# Fitting an antibody to the glutamate of a CyaY surface

A glutamate offers a binder something few side chains can: a negative charge on a flexible arm. One sits on a strand of CyaY, the iron-sulfur cluster assembly protein of Gammaproteobacteria, in a site that also includes short loops and a partly hydrophobic helix. The binder here is an antibody Fv. All structures and binding effects below are predicted by computation, and none is an experimental result.

Target sequence: MSLSNSQFHDLVDTTQINLEDIIDNSDVDIDIENSAGILTLTFENQHQLILSRQEPLKQLWLADRTGGFHFDYDSSQTAWYCAGTEQTLGQMLSDILLAHTQHNFDLSSL

Starting Fv: VH: EVQLQQSGAELVRPGASVKLSCTASGFTYTSRYMHWVKQRPEQGLEWIGRIDLSDGSARYAPKFQDKATITADTSSNTAYLQLSSLTSEDTAVYYCTRGDWVGNNYFAYWGQGTTLTVSS VL: DIQMTQTTSSLSASLGDRVTISCRASQDIFIDLNWYQQKPDGTVKLLIYYASNLESGVPSRFSGSGSGTDYSLTISNLEQEDIATYFCQQTYTGIKTFGGGTKLEIK

Folding the sequences together gives this model.
């Protein structure tokens, strides 16, 4: 897959906006900060989840206290995909948010 | 509390098949995959493959594609490793292992190992 | 498959020493690298995940570092209980691979 820098940033921006909207429309108290293209979620226990981008690799990176995950955009699934876990971003975020908030989020649209 | 309990030691003849088991207790939402790892005597660890306990799909290292079959019974939280056409090269300790939900990429929990001896 | 190489298969050190075990990947694995300890009785334990994060319950004398293709595990102030074989593992791809292991002995 060969994305231009512009296409890559548009995909990441759209992903971050969609995630913000889903969280903002929920009753769950998660602090959201989007600064310089880096999205940071802060939970009640002060743990953070960071969604950042690596332009040279055309990768979206998700990181927290336990580790990090690298996603490539898979156009056939229309989703960010992590080869290591063999899961989409939406699948992984649903599990992560459930663990932090005990709330089930439908993140299949990411 | 996650605990992985493996079936007992096996002594089998060349050419036979064997099915090893691994039962998880304390299995949580965040730990979907069960992995199998082989260790031959005095040698290193080799990843065989994994099964997604949520849908039964399996993935294998190329070396084990024609040797191993990984299955599961989700009602009993048990994963199985079937090895076919056994040879002396299959003599090893076999481990099941899993990550937690966030670190499906790292193996935080290990079974005790099952010794398989293939002898004529 | 990504090849993981631990060039030192066996290492002898004295109690209290600082030891470093190296691991090299055949390509960039972007810090998707774990370290495991296998005791002589066969018990396997996760030490370090994502190159540098210490697993809960692991003594702070263990640390990991590296990036790209080159990674290391450091044990400061070596203790008798650290007699074990140490394996690196890449998890960047869906096919997992381990290094050959480094057996640590106390001399």
């Amino acid at each position: 897959m060969s994305l231009s820098n512009s296409q890559f940033h548009d995909l990441v921006d759209t992903t971050q906006i969609n995630l913000e909207d889903i969280i903002d429309n929920s009753d769950v108290d998660i602090d959201i900060e989007n600064s310089a293209g880096i999205l940071t979620l802060t939970f009640e226990n002060q743990h953070q989840l960071i969604l950042s981008r690596q332009e040279p690799l055309k990768q979206l990176w998700l990181a927290d206290r336990t580790g990090g995950f690298h996603f490539d955009y898979d156009s056939s699934q229309t989703a960010w995909y992590c080869a290591g876990t063999e899961q989409t971003l939406g699948q992984m975020l649903s599990d992560i948010l459930l663990a932090h908030t005990q709330h089930n989020f439908d993140l299949s649209s990411l | 509390e996650v605990q992985l309990q493996q079936s007992g030691a096996e002594l089998v003849r060349p050419g036979a098949s064997v099915k090893l088991s691994c039962t998880a207790s304390g299995f949580t939402y965040t730990s979907r995959y069960m992995h199998w790892v082989k260790q031959r005597p005095e040698q290193g660890l080799e990843w065989i493959g994994r099964i997604d306990l949520s849908d039964g799909s399996a993935r294998y290292a190329p070396k084990f594609q024609d040797k191993a079959t990984i299955t599961a019974d989700t009602s009993s939280n048990t994963a199985y490793l079937q090895l076919s056409s056994l040879t002396s090269e299959d003599t090893a300790v076999y481990y099941c292992t899993r990550g937690d939900w966030v670190g499906n990429n790292y193996f935080a929990y290990w079974g005790q190992g099952t010794t398989l001896t293939v002898s004529s | 498959d990504i090849q993981m190489t631990q060039t030192t298969s066996s290492l002898s050190a004295s109690l209290g020493d600082r030891v470093t075990i190296s691991c090299r990947a055949s390509q960039d694995i972007f810090i998707d690298l774990n370290w495991y300890q296998q005791k002589p009785d066969g018990t396997v334990k996760l030490l370090i995940y994502y190159a540098s994060n210490l697993e809960s319950g692991v003594p702070s004398r263990f640390s990991g570092s590296g990036s790209g293709t080159d990674y290391s595990l450091t044990i400061s102030n070596l203790e008798q209980e650290d007699i074990a074989t140490y394996f690196c593992q890449q998890t960047y791809t869906g096919i997992k691979t381990f290094g050959g292991g480094t057996k640590l002995e106390i001399k």

Numbering runs sequentially along each chain. Antibody residues are marked heavy or light, and unmarked residues belong to CyaY. At the start, heavy Arg50 and heavy Arg59 form salt bridges with that glutamate, Glu86. Each mutant is built from and compared with the incumbent, the best design so far.

## Heavy Tyr29Ser, heavy Asp100Glu and light Thr93Gly

Predicted binding is essentially unchanged, so the starting design stays. Serine in CDR-H1 gives up the tyrosine's contact with Leu98, while the other mutated positions make little or no contact in either form. Light Phe30 gains Trp61 but loses its backbone hydrogen bond to His70, and such exchanges may cancel.

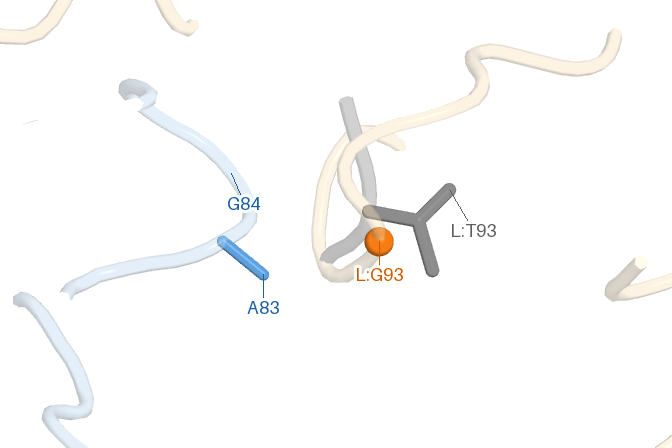
Light Thr93Gly near Ala83 and Gly84, with the old side chain gray, the new one orange and target residues blue. These views use one predicted model apiece and draw its polar contacts as dashes; the description keeps to bonds found in a majority of the models.

## Heavy Tyr33Asn, light Tyr49Val and light Tyr92His

This mutant is a comparable predicted binder and is not kept. Hydrogen bonds from heavy position 33 to the Thr85 backbone and from light position 92 to Gln59 disappear, and light Val49 only grazes Thr66. Light His92 retains the backbone bond to Gly84, which needs no particular side chain.

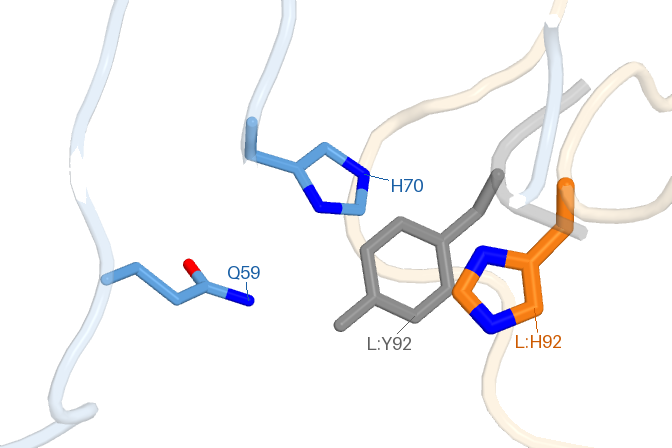
Light Tyr92His with Gln59 and His70.

## Heavy Tyr29Lys, heavy Val102Arg and light Tyr49Trp

The result is a far poorer predicted binder, with no reliable placement on CyaY. Heavy Tyr29 lies against Leu98 in the incumbent, and heavy Val102 and light Tyr49 both touch Thr66. Enlarging both may crowd that loop.

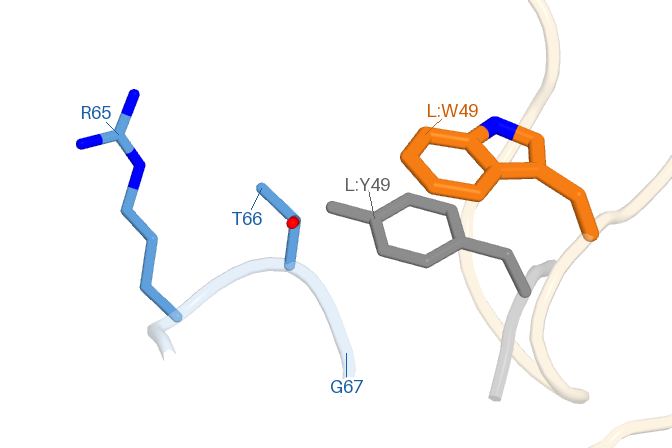
Light Tyr49Trp with Arg65, Thr66 and Gly67.

## Heavy Trp101Leu, heavy Asn104Ser and heavy Tyr106Thr

Predicted binding holds level, and the incumbent remains. Leucine trades the tryptophan's contacts with helix residues Asp95, Ile96 and Ala99 for Thr66, and serine loses the hydrogen bond to Gln87. CDR-H3 appears to tolerate smaller side chains here.

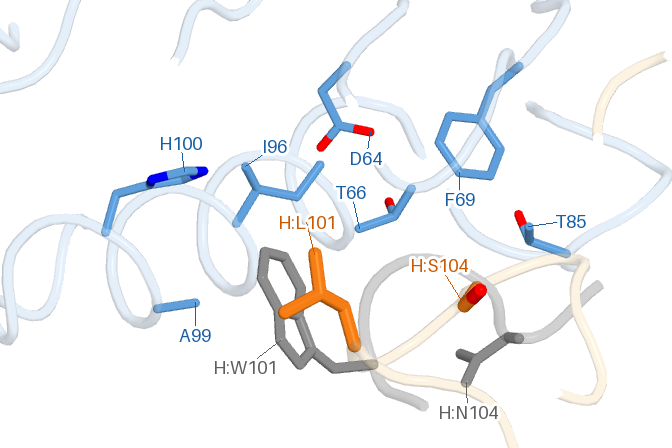
Heavy Trp101Leu and Asn104Ser with Thr66, Phe69, Thr85, Ile96 and Ala99.

## Heavy Arg59Lys, heavy Val102Trp and light Thr91His

These mutations give a much poorer predicted binder whose position is uncertain. Lysine keeps the charge that faces Glu86 but lacks arginine's broad guanidinium group, and histidine adds bulk near Gly84. Heavy position 102 is again enlarged, which suggests limited room without proving it.

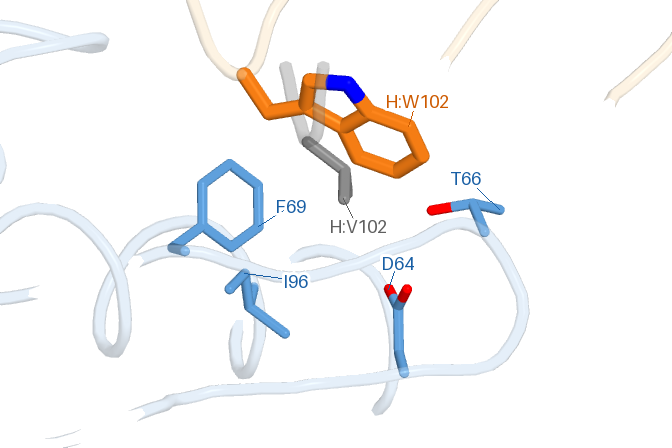
Heavy Val102Trp with Asp64, Thr66, Phe69 and Ile96.

## Heavy Thr30Asn, heavy Asn105Phe and light Tyr50Trp

The mutant is neither a better nor a poorer predicted binder, and is set aside. Tryptophan covers Gly67 and Gly68 as tyrosine does, since glycines leave a flat surface for a ring. Heavy Phe105 keeps Thr85 but loses Gly84, and heavy position 30 stays out of contact.

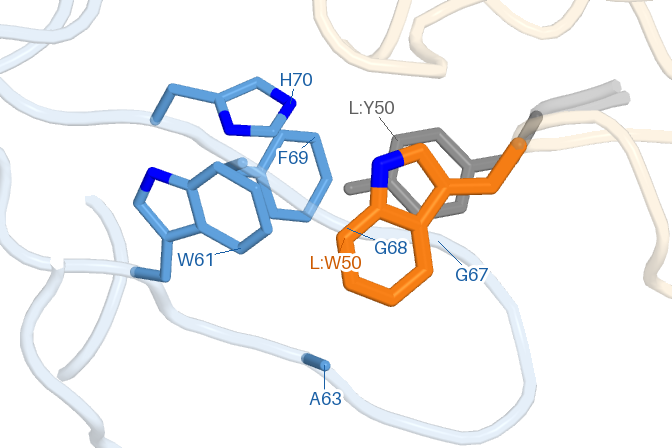
Light Tyr50Trp with Gly67, Gly68, Phe69 and His70.

## Heavy Tyr33Phe, heavy Gly103Arg and light Gly94Ala

Here is a far better predicted binder, and it becomes the incumbent. Heavy Phe33 exchanges the hydrogen bond to Thr85 for packing against Glu86. Light Ala94 also meets Glu86 while preserving its backbone bond to Ala83, and heavy Arg103 reaches Thr66, which glycine does not. Heavy Asn104 now bonds to the Thr85 backbone. Enclosing Glu86 may strengthen its salt bridges, though the credit belongs to the set.

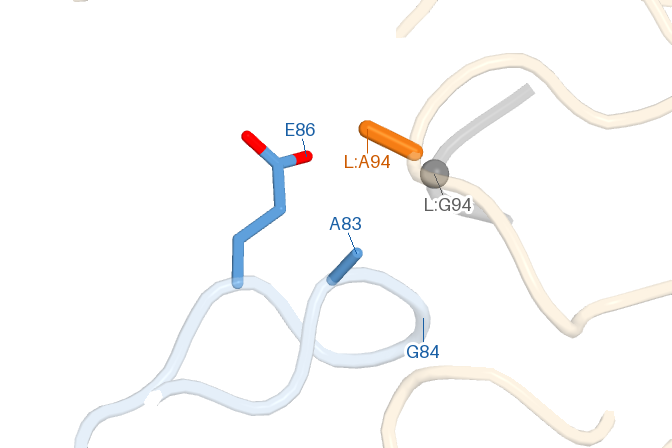
Light Gly94Ala with Ala83, Gly84 and Glu86.

## Heavy Arg50Ile, light Asp32Arg and light Tyr49Ser

Predicted binding falls sharply. Isoleucine cannot form the salt bridge to Glu86, and serine leaves Thr66. Light position 32, formerly hydrogen-bonded to His70, now meets Thr14 and Asn18 because the Fv docks differently. New contacts need not signal progress.

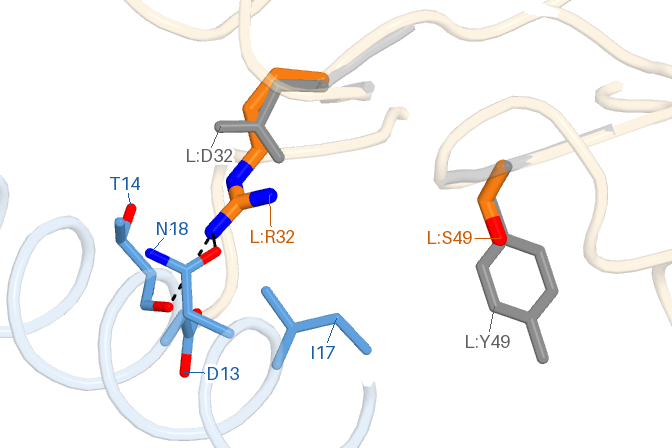
Light Asp32Arg and Tyr49Ser with Asp13, Thr14, Ile17 and Asn18, the old binder laid onto the new pose.

## Heavy Tyr106Lys, light Phe30Ile and light Tyr50Pro

A better predicted binder emerges and takes over as incumbent. Light Ile30 rests against Trp61 and His70, replacing phenylalanine's Leu57 contact and backbone bond to His70. Proline surrenders most of the tyrosine's contacts, and lysine makes no steady ones. Meanwhile heavy Arg103 and light Asn53 gain hydrogen bonds to Thr66, so removing the rings may let neighbours settle onto that loop.

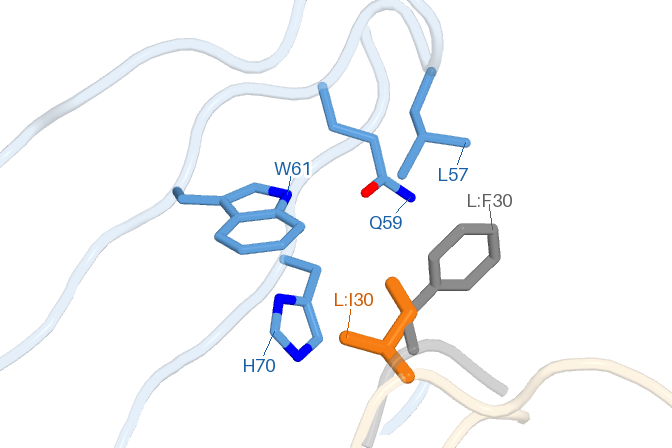
Light Phe30Ile with Leu57, Gln59, Trp61 and His70.

## Heavy Phe33Val, light Tyr49Phe and light Asn53Ser

The incumbent stands, as this is a poorer predicted binder. Valine loses the contact with Glu86, and serine loses the packing and backbone hydrogen bond at Thr66, probably because both are too short. Light position 49 skims Thr66 with either ring.

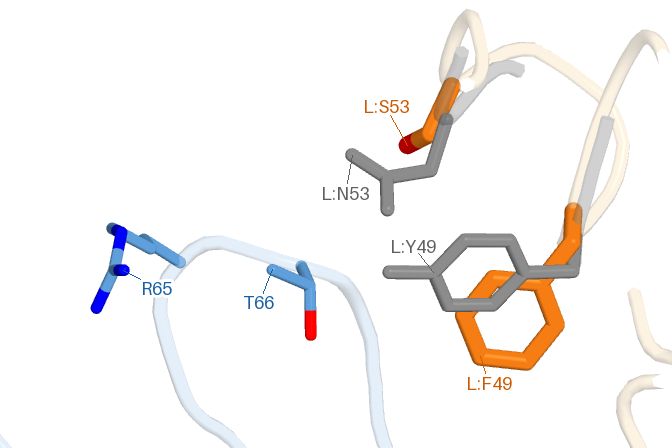
Light Asn53Ser and Tyr49Phe with Arg65 and Thr66.

## Heavy Arg50Ile, light Thr93Arg and light Lys96Ile

This combination is a far poorer predicted binder and finds no dependable pose. The isoleucines remove the groups that pair with Glu86 and the Gly84 backbone, while arginine adds bulk beside Ala83. That polar patch probably needs hydrogen-bond donors.

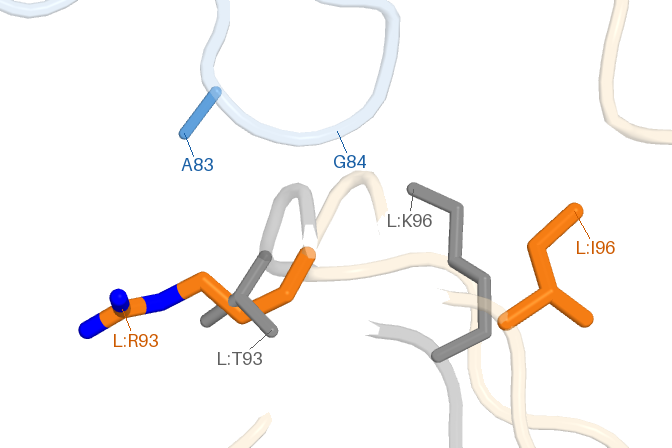
Light Thr93Arg and Lys96Ile with Ala83 and Gly84.

## Heavy Asn104Asp, light Ile30Leu and light Thr93Ile

The mutations yield a poorer predicted binder with a shifted pose. Aspartate lacks asparagine's donor amide, and the bond to the Thr85 backbone is lost. Its charge may also be unwelcome near Glu86. Leucine swaps Trp61 for Leu57, and a new salt bridge from heavy Arg32 to Asp95 does not compensate.

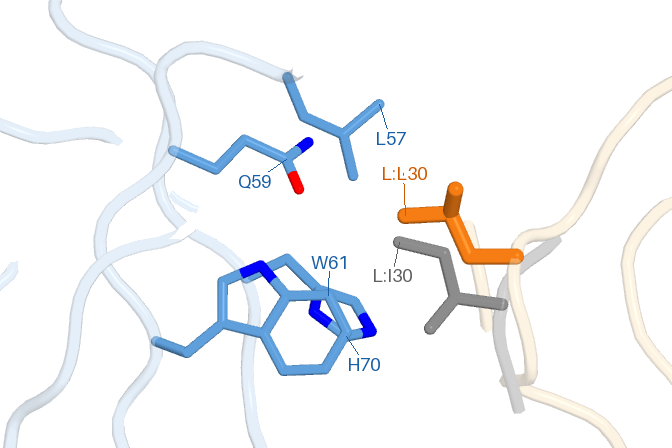
Light Ile30Leu with Leu57, Gln59, Trp61 and His70.

## Heavy Thr30Pro, heavy Asp100Gly and light Ile31Gln

This is a better predicted binder, and all three mutations carry forward. None of the new residues steadily touches CyaY, so direct contacts do not explain the gain. Nearby, heavy Val102 reaches Met92, and heavy Arg103 and heavy Asn105 bond to the backbones of Gly67 and Gly84 respectively. Proline restricts a backbone and glycine frees it, so the loops may be reshaped.

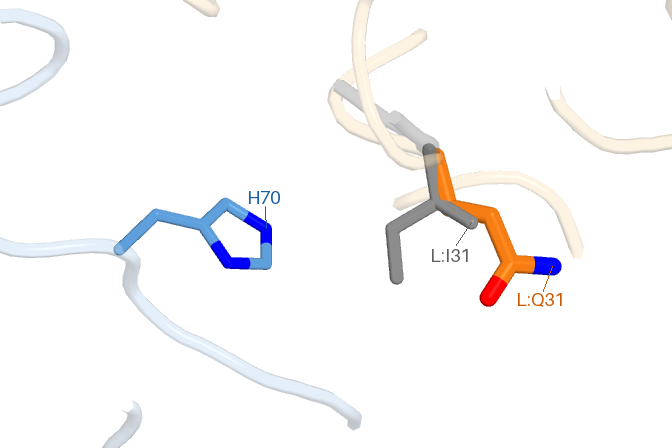
Light Ile31Gln with His70.

## Heavy Arg50Pro, light Asp32Tyr and light Asn53Tyr

No trustworthy pose is found for this much poorer predicted binder. Proline removes the salt bridge to Glu86 and may distort the base of CDR-H2. The tyrosines add bulk where smaller residues sit near His70 and Thr66.

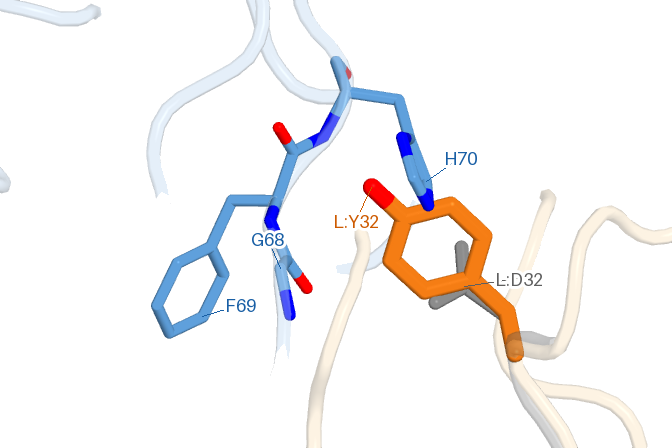
Light Asp32Tyr with Gly68, Phe69 and His70, the mutant laid onto the earlier design's pose.

## Heavy Arg103Gln, light Tyr92Ser and light Thr93Tyr

The mutant is a poorer predicted binder. Glutamine keeps Thr66 and Phe69 but loses the bond to Gly67 and the salt bridge that arginine by now makes with Asp64. Serine drops the Gln59 bond, a loss tolerated earlier with histidine, so the missing arginine is the likelier cause.

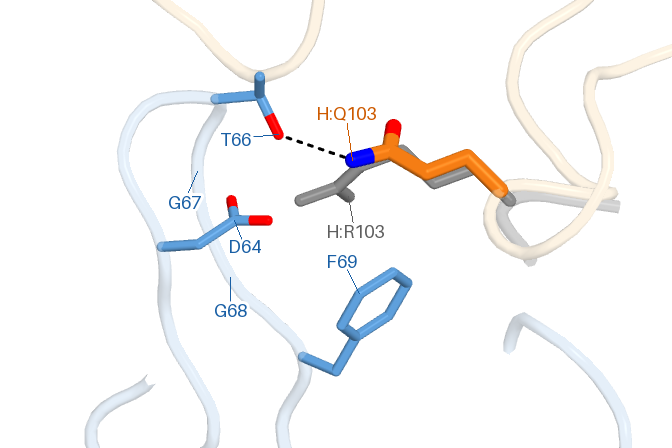
Heavy Arg103Gln with Asp64, Thr66, Gly67 and Phe69.

## Light Ile30Thr, light Pro50Gly and light Thr93Gln

Again the incumbent is the better predicted binder. Threonine hydrogen-bonds to His70 but loses Trp61, whose ring probably prefers a hydrophobic partner. Glycine gives up proline's slight contact with Thr66 and Gly67, and glutamine remains marginal.

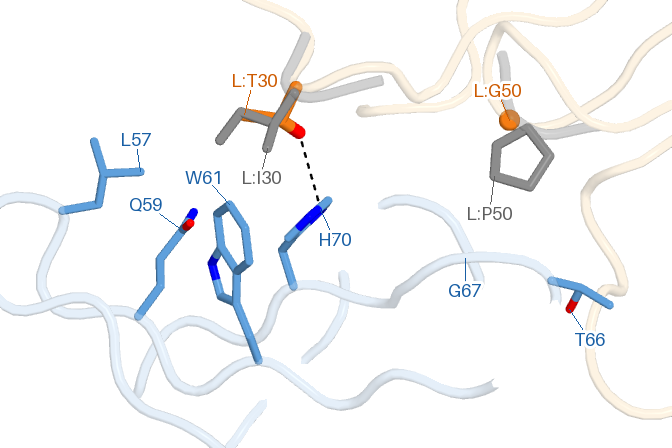
Light Ile30Thr and Pro50Gly with Trp61, Thr66, Gly67 and His70.

## What the predictions favor

The best design is a far better predicted binder than the start, with a confidently modelled interface. It carries heavy Thr30Pro, Tyr33Phe, Asp100Gly, Gly103Arg and Tyr106Lys, and light Phe30Ile, Ile31Gln, Tyr50Pro and Gly94Ala.

Final Fv: VH: EVQLQQSGAELVRPGASVKLSCTASGFTYPSRFMHWVKQRPEQGLEWIGRIDLSDGSARYAPKFQDKATITADTSSNTAYLQLSSLTSEDTAVYYCTRGGWVRNNKFAYWGQGTTLTVSS VL: DIQMTQTTSSLSASLGDRVTISCRASQDIIQDLNWYQQKPDGTVKLLIYPASNLESGVPSRFSGSGSGTDYSLTISNLEQEDIATYFCQQTYTAIKTFGGGTKLEIK

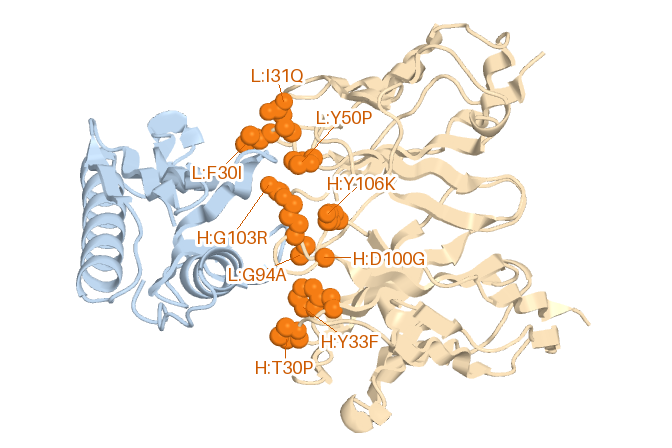
The final complex, with CyaY pale blue, the Fv pale orange and side chains that differ from the start as orange spheres.

Because mutations come in groups, each preference is an inference. Around Glu86, the predictions favor arginines at heavy 50 and 59, flanked by heavy Phe33 and light Ala94. The backbone from Ala83 to Thr85 takes hydrogen bonds from heavy Asn104 and Asn105, light Lys96, and the main chain at light 92 and 94.

Asp64 and the Thr66 loop suit the long, positive heavy Arg103, with light Asn53 alongside. The helix takes hydrophobic partners, heavy Trp101 and a compact heavy Val102, while Trp61 and His70 suit isoleucine at light 30.

The predictions argue against bulk at heavy 102, an acid at heavy 104 and large replacements at light 32. Most consistently, they argue against losing heavy Arg50, since every mutant without it is a far poorer predicted binder.